# Editing an antibody against a VbhA antitoxin domain

A glutamate juts from an acidic helix of the target, an antitoxin VbhA domain-containing protein from Micrococcales, and meets both CDR-H1 and CDR-H3 of the starting antibody Fv.

Target sequence: MTLDDLLQSYAAGAVDRAQLVDELVRWNYAPQARPADELDDLLVDPPGSFADVEHALRQGLIDDALFDEVADRIEAEATA

Starting design: VH: QVQLTESGPGLVAPSQSLSITCTVSGFSSFVAKNHWVRQPPGKGLEWLVVIWSSGSTDYNSALKSRLSISKDNSKSQVFLKMNSLQTDDTAMYYCARGSAMYYWGQGTTLTVSS VL: DIELTQSPATLSVTPGDSVSLSCRASQSVGNNLHWYQQKSHESPRLLIKYASESISGIPSRFSGSGSGTDFTLSINSVETEDFGMYFCQQSYSSSYTFGGGTKLEIK

Modelled complex:
Amino acid sequence: MTLDDLLQSYAAGAVDRAQLVDELVRWNYAPQARPADELDDLLVDPPGSFADVEHALRQGLIDDALFDEVADRIEAEATA
Amino acid sequence: QVQLTESGPGLVAPSQSLSITCTVSGFSSFVAKNHWVRQPPGKGLEWLVVIWSSGSTDYNSALKSRLSISKDNSKSQVFLKMNSLQTDDTAMYYCARGSAMYYWGQGTTLTVSS
Amino acid sequence: DIELTQSPATLSVTPGDSVSLSCRASQSVGNNLHWYQQKSHESPRLLIKYASESISGIPSRFSGSGSGTDFTLSINSVETEDFGMYFCQQSYSSSYTFGGGTKLEIK
Repeated sequence: MTLDDLLQSYAAGAVDRAQLVDELVRWNYAPQARPADELDDLLVDPPGSFADVEHALRQGLIDDALFDEVADRIEAEATA
Repeated sequence: QVQLTESGPGLVAPSQSLSITCTVSGFSSFVAKNHWVRQPPGKGLEWLVVIWSSGSTDYNSALKSRLSISKDNSKSQVFLKMNSLQTDDTAMYYCARGSAMYYWGQGTTLTVSS
Repeated sequence: DIELTQSPATLSVTPGDSVSLSCRASQSVGNNLHWYQQKSHESPRLLIKYASESISGIPSRFSGSGSGTDFTLSINSVETEDFGMYFCQQSYSSSYTFGGGTKLEIK
């Protein structure tokens, strides 16, 4: 199952909000391989990176509250 | 303890450029959004720009032509550049973090004066 | 850009009074509306997120309500430390905006 499959499952109603949040927090994201001085138009993050979650927010598949909860939980676990 | 600290030049002449830095500490992951917000003396808050974890950016539509934002994840730093400064750009400049901006720095004052 | 209109501009009260601050959006922002407090010479502080969600460490006398275009911040039994500026801010559009603010001051 890909990250996009998970996000589409949520959009289709097959996965509820709490389940999506838990999956996104635990997800093993692909690293963002990019130069420090970048032309964003010429570089694309790999599929399965956190950029996919950001893209889902911009597309309206998830809302800001869900995105913030995921981001906050990921950062809290990293600082623990 | 999460902490945001702004640093900037303090005083700049008109027509010059502003460069200010926000240093973020207390996170090892850098997935939340980072913003710049300004406040002219005695006035309200004005949102300027956001940079996402991916490096994607969104700008205050009225100021977009003069603003740029970038970051260096290895240093946990976010940078604001603003060109063609005028006296009405005099303000306190804050960095903030989160979509609902939970974390704020103490701000850095910019005065644009000859 | 989505304009946020806060009213009243100034609210003069005695400690112990209960008050309501209004924020009206020029178009629907759903629940993507947040409230901040700013005391003299301090950075803004997030009070309420997503119209009505509480924030850890913020006194329970602060509450938020509304959706769409009409939002209210309520303060039950104002305390002396509550005087200052209050701003609403929308995160619905890609260009965030703040309201003009309401000054809460001692009568």

That glutamate is Glu75. Binder residues always carry a VH or VL prefix, unprefixed residues belong to the target, and numbering runs sequentially along each chain without an antibody scheme. All structures and outcomes here are computed, and no experiment supports them. Each variant is built on the best design so far, the baseline, and its edits are kept only if it improves on that design.

## 1. VH S29P + VL S91T

VH Ser29 in CDR-H1 rests against Glu75, while VL Ser91 in CDR-L3 grazes Asp64. Predicted affinity falls, and no reliable binding mode emerges. Proline may restrict the loop's backbone, but the edits cannot be judged separately.

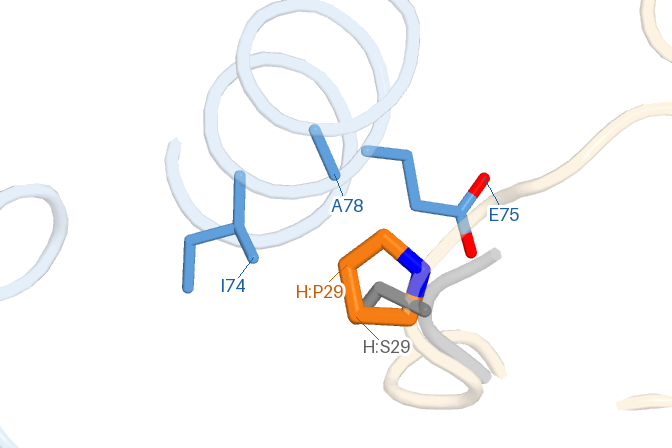
VH S29P near Ile74, Glu75 and Ala78, with the old side chain gray, the new one orange and target residues blue. Throughout, dashed lines are the polar contacts of just the one model drawn; the discussion ignores those that don't recur across predictions.

## 2. VH K33Y

Tyrosine replaces VH Lys33, which lies against Phe67. The edit is predicted to be severely damaging, leaving the antibody's placement uncertain. Pairing aromatic rings can be favorable, but this spot may lack room for a rigid ring.

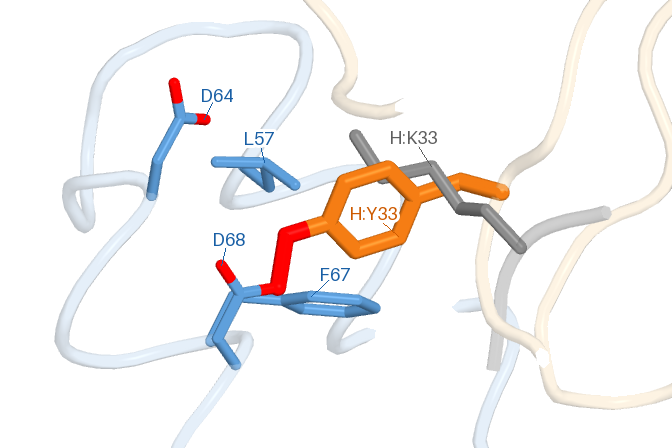
VH K33Y beside Leu57, Asp64, Phe67 and Asp68.

## 3. VH W52F + VH S54D

In CDR-H2, VH Trp52 covers Glu54, Leu57, Arg58 and Phe67, and VH Ser54 touches Ala51 and hydrogen-bonds to Glu54. Predicted affinity falls sharply, with no dependable complex to inspect. A smaller ring would bury less surface, and aspartate could repel Glu54.

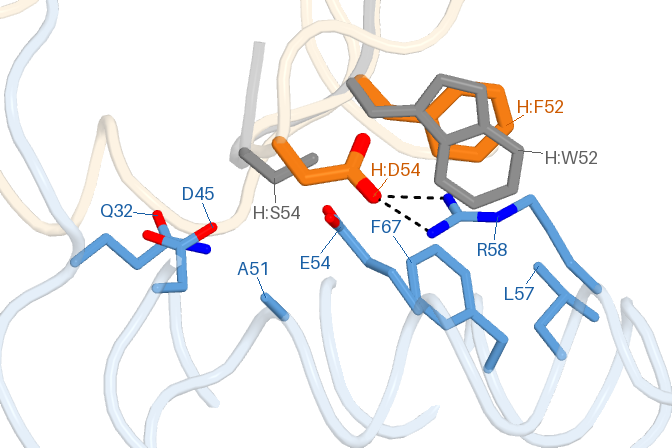
VH W52F + VH S54D among Ala51, Glu54, Leu57, Arg58 and Phe67.

## 4. VH S53T + VH G55A

VH Ser53 hydrogen-bonds to Gln32 and, through its backbone, to Glu54, while VH Gly55 has no lasting contact. The pair is predicted to be damaging, and the binding mode is unresolved. Either added methyl group might crowd or reshape CDR-H2.

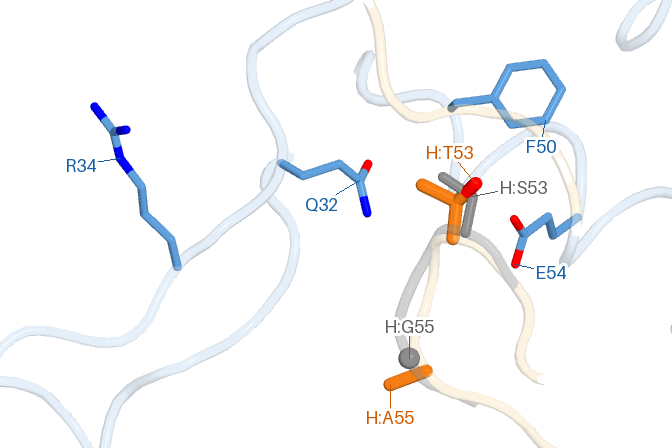
VH S53T + VH G55A near Gln32, Arg34, Phe50 and Glu54.

## 5. VH S54D

Aspartate now comes alone, replacing the serine that bonds to Glu54 through both backbone and hydroxyl. Predicted affinity falls steeply, so this edit suffices for a large loss. The model offers no trustworthy geometry, but the likely cause is a negative charge replacing a hydrogen-bond donor beside a carboxylate.

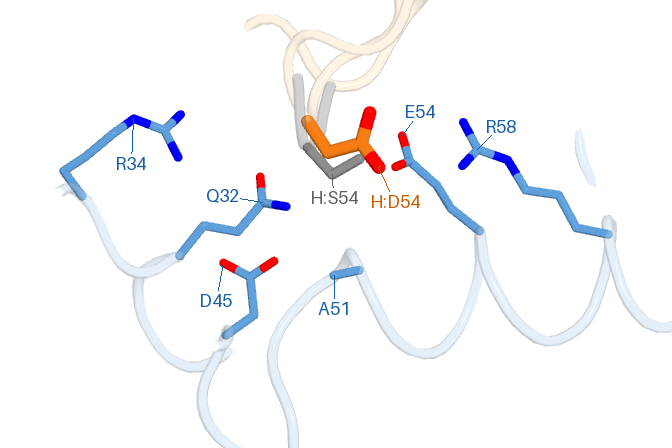
VH S54D with Asp45, Ala51, Glu54 and Arg58.

## 6. VH F27W + VH D58V

VH Phe27 leans on Glu75 and Thr79, and VH Asp58 forms a salt bridge with Arg58. Together the edits lower predicted affinity and leave the docking in doubt. Valine cannot keep the salt bridge, though the larger ring could also fit poorly.

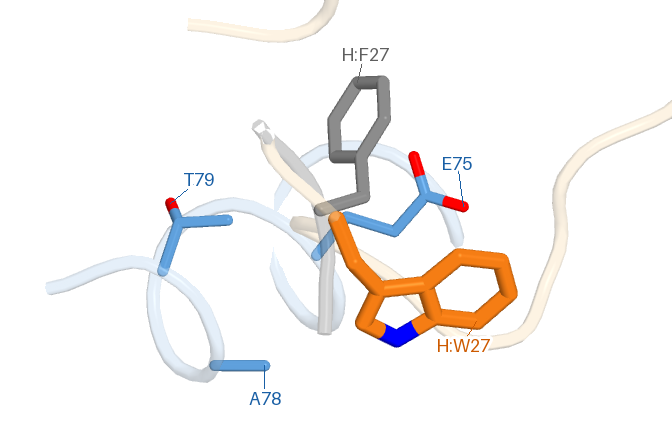
VH F27W, laid onto the earlier design's pose, near Glu75, Ala78 and Thr79.

## 7. VH V31P

VH Val31 nestles among Phe50, Ala71, Ile74 and Glu75, and its backbone hydrogen-bonds to Glu75. Proline is predicted to be highly damaging, and no convincing complex results. It lacks an amide hydrogen to donate and may also bend the loop away from this hydrophobic patch.

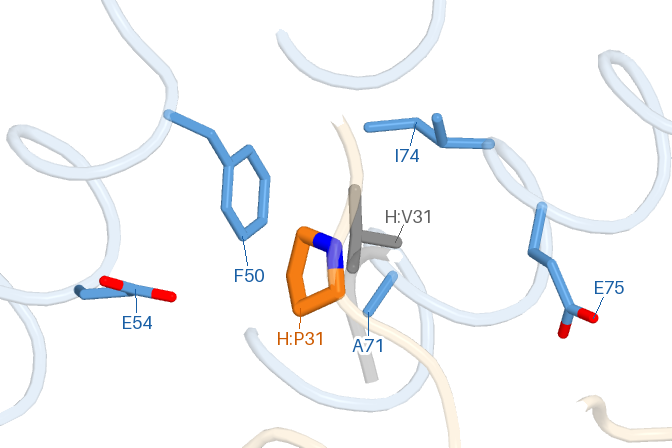
VH V31P against Phe50, Ala71, Ile74 and Glu75.

## 8. VH A100Q

VH Ala100 in CDR-H3 makes a backbone hydrogen bond to Asp68. Glutamine is predicted to be tolerated, with no real change, so the baseline stands. Its side chain takes over the bond to Asp68. Elsewhere, VH Phe30 gains contact with Ile74 and VH Ser28 loses its bond to the Ala78 backbone, changes that may cancel out.

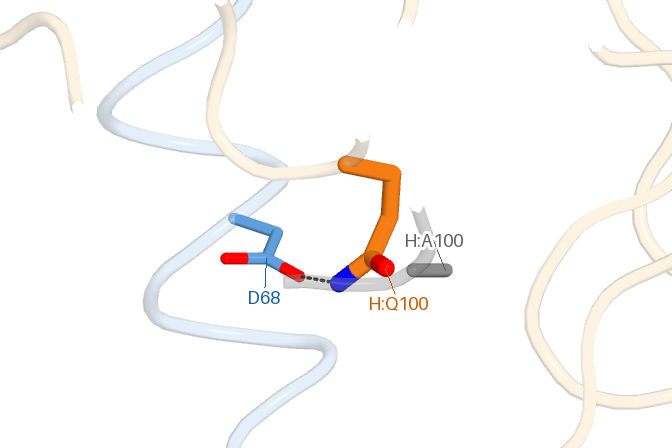
VH A100Q next to Asp68.

## 9. VH R97Y

Tyrosine replaces VH Arg97, the CDR-H3 residue that forms a salt bridge with Glu75. Predicted affinity falls, and the new contacts cannot be read reliably. Losing a positive charge near the acidic helix is a plausible cause, as is the ring's shape.

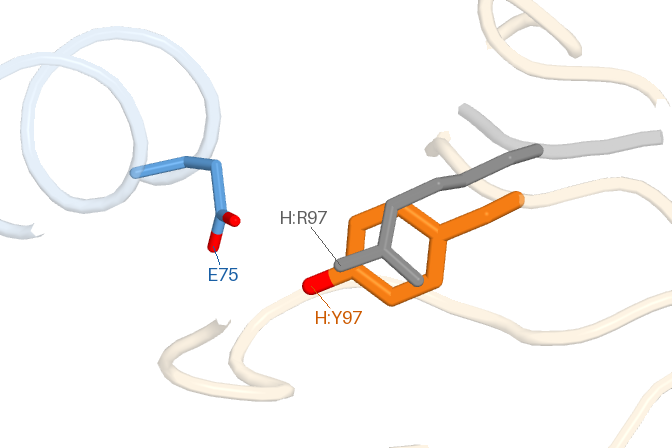
VH R97Y next to Glu75.

## 10. VH K33Q

VH Lys33, in contact with Phe67, becomes a neutral glutamine. Predicted affinity rises, and this variant becomes the baseline.

VH Gln33 only brushes Phe67. VH Trp52 loses contact with Arg58, VH Ser99 and VL Tyr50 lose hydrogen bonds to Asp68, and VL Glu53 comes close to the like-charged Asp68. These contacts do not explain the gain. Glutamine may be easier to bury than charged lysine while avoiding tyrosine's bulk.

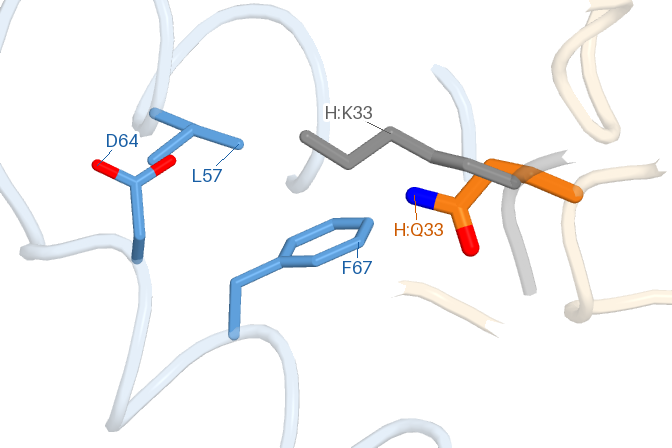
VH K33Q beside Leu57, Asp64 and Phe67.

## 11. VH S28M + VH R97M

In this baseline, VH Ser28 skims Ala78 and VH Arg97 still pairs with Glu75. The methionines are predicted to be damaging. Neither holds a steady contact, although VH Val31 gains one with Glu75. Lost charge would fit variant 9, but VH S28M may contribute.

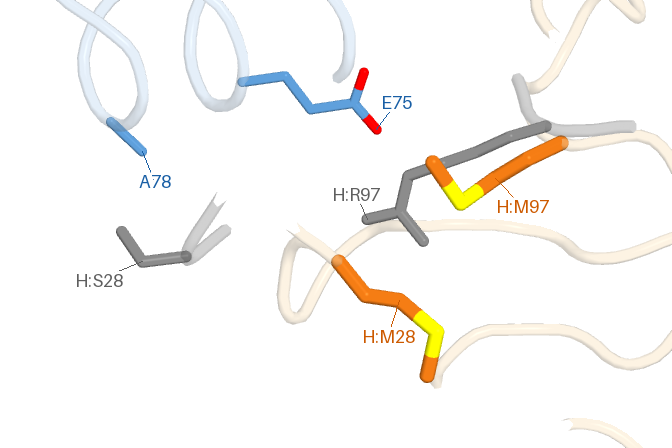
VH S28M + VH R97M near Glu75 and Ala78.

## 12. VH F30N + VH S53A

VH Phe30 sits against Tyr29 and Phe50, while VH Ser53 bonds to Gln32 and Glu54 through both hydroxyl and backbone. The pair is predicted to be advantageous, and both edits join the baseline.

VH Asn30 has no stable contact, VH Ala53 keeps only the backbone bonds, and VH Ser29 eases off Glu75. The ring and hydroxyl appear dispensable, but the contacts reveal neither why the design improves nor which edit helps.

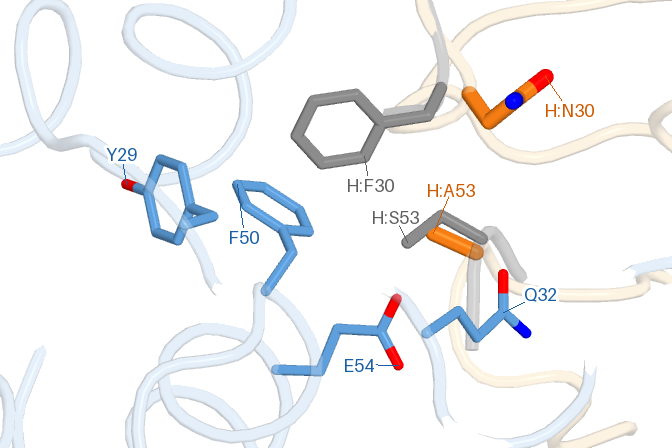
VH F30N + VH S53A with Tyr29, Gln32, Phe50 and Glu54.

## 13. VH S29D + VL N32Y

VH Ser29 lightly touches Ile74, Glu75 and Ala78, and VL Asn32 in CDR-L1 hydrogen-bonds to Asp64. A large fall in predicted affinity follows, without a well-defined complex. Aspartate may repel Glu75, and tyrosine may be too large to reproduce the bond to Asp64.

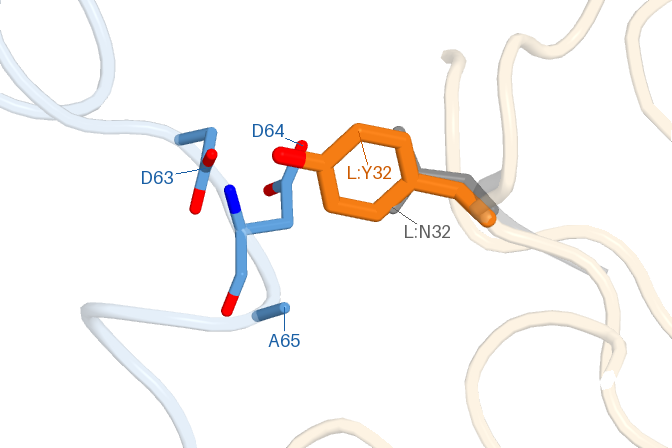
VL N32Y, laid onto the earlier design's pose, near Asp63, Asp64 and Ala65.

## 14. VH S28G + VH R97Y

VH Ser28 just reaches Ala78 and Thr79, while VH Arg97 bridges to Glu75. Predicted affinity falls heavily, and the antibody has no clear placement. VH R97Y was already unfavorable alone. The larger loss here could reflect glycine's flexibility or the changed baseline.

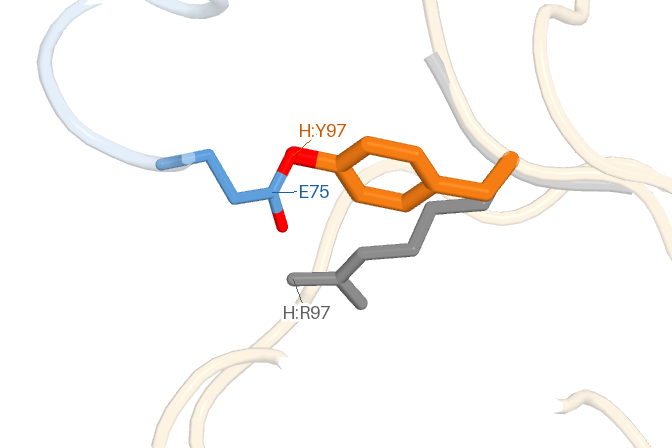
VH R97Y, laid onto the earlier design's pose, beside Glu75.

## 15. VH A32L + VL Y50K

VH Ala32 grazes Glu75. VL Tyr50 in CDR-L2 spreads over Asp64, Ala65 and Asp68 and bonds to the Asp64 backbone. This combination is predicted to be very damaging, with an uncertain binding mode. Lysine complements the local charge but may not replace the ring's packing, and leucine's share is unknown.

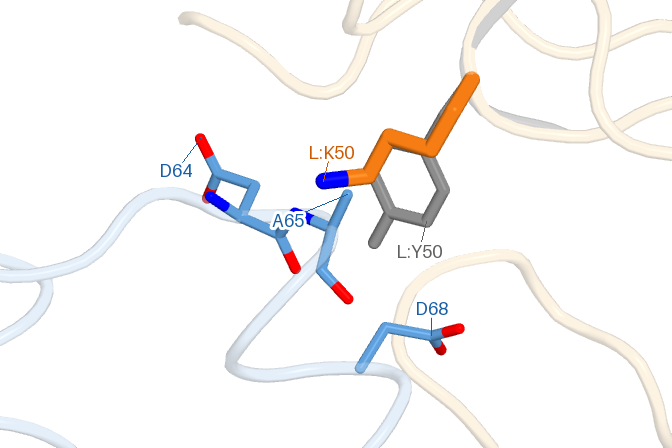
VL Y50K, laid onto the earlier design's pose, near Asp64, Ala65 and Asp68.

## 16. VH S29K + VL Y50A

Lysine replaces VH Ser29, loosely touching Ile74, Glu75 and Ala78, and alanine removes the VL Tyr50 ring from Asp64, Ala65 and Asp68. Predicted affinity falls.

VH Lys29 lies along Ile74 and Ala78, its backbone bonding to Glu75, but VL Ala50 scarcely reaches the target. Among other shifts, VL Asn32 loses its bond to Asp64 and VH Trp52 leaves Phe67. Losing the tyrosine probably outweighs any gains.

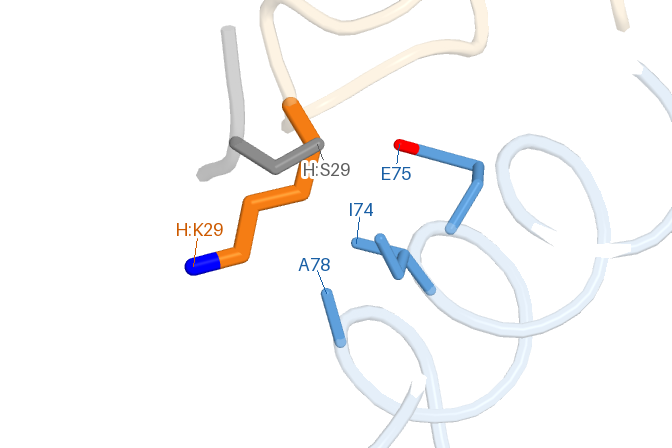
VH S29K alongside Ile74, Glu75 and Ala78.

## 17. VH A32Y + VL E53Q

VH Ala32 makes only glancing contact with Glu75, as VL Glu53 does with Ala65. Predicted affinity rises, and both edits are kept.

VH Tyr32 lies across Ala71, Asp72 and Glu75 and hydrogen-bonds to Asp72. VH Ser28 gains bonds to Glu75 and Thr79 and contact with Ala78, while VH Arg97 loses its salt bridge. VL Gln53 still only skims Ala65. The tyrosine's contacts and the removal of negative charge near an acidic surface could both help, but neither edit is tested alone.

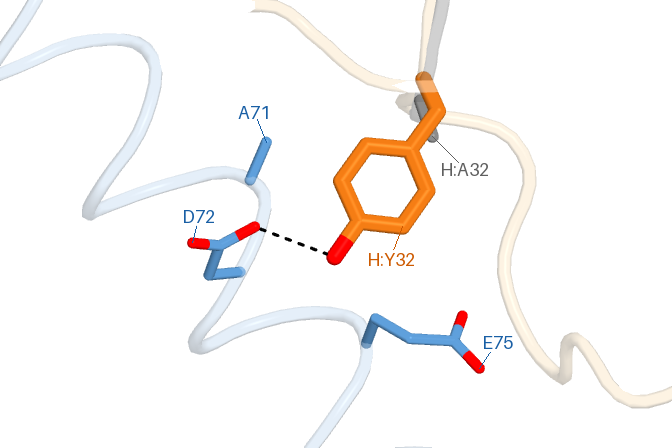
VH A32Y against Ala71, Asp72 and Glu75.

## The resulting design

Variant 17 is the best overall, with predicted affinity far above the start. It carries VH F30N + VH A32Y + VH K33Q + VH S53A + VL E53Q.

Final design: VH: QVQLTESGPGLVAPSQSLSITCTVSGFSSNVYQNHWVRQPPGKGLEWLVVIWASGSTDYNSALKSRLSISKDNSKSQVFLKMNSLQTDDTAMYYCARGSAMYYWGQGTTLTVSS VL: DIELTQSPATLSVTPGDSVSLSCRASQSVGNNLHWYQQKSHESPRLLIKYASQSISGIPSRFSGSGSGTDFTLSINSVETEDFGMYFCQQSYSSSYTFGGGTKLEIK

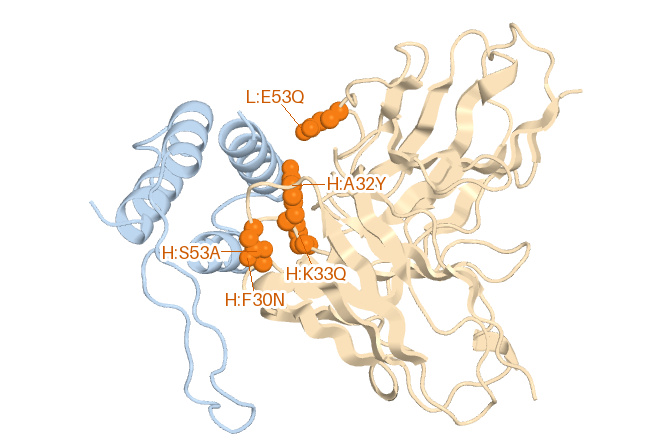
The whole final complex, with the target pale blue, the binder pale orange and side chains that differ from the start as orange spheres.

## What this target wants

The predictions favor hydrophobic packing surrounded by hydrogen-bond donors for the target's carboxylates. Compact VH Val31 fits against Phe50, Ala71 and Ile74, and broad VH Trp52 covers Leu57 and Phe67. Nearby, VH position 33 does better with glutamine than with lysine or tyrosine, the only gain traced to a single edit.

VH Tyr32 and VL Tyr50 offer the acidic helix both a ring and a hydroxyl. Small polar residues add hydrogen bonds: VH Ser28 and VH Ser29 to Glu75, VH Ser54 to Glu54, and VL Asn32 to Asp64. Charges pair where VH Asp58 meets Arg58 and framework VL Lys49 meets Asp68 and Asp72. Arginine remains the favored choice at VH position 97, although its salt bridge is absent from the final model.

The predictions argue most clearly against aspartate at VH position 54, proline at VH position 31 and tyrosine at VH positions 33 and 97. Paired edits also suggest, less directly, keeping VL Tyr50 and avoiding new negative charge beside Glu75.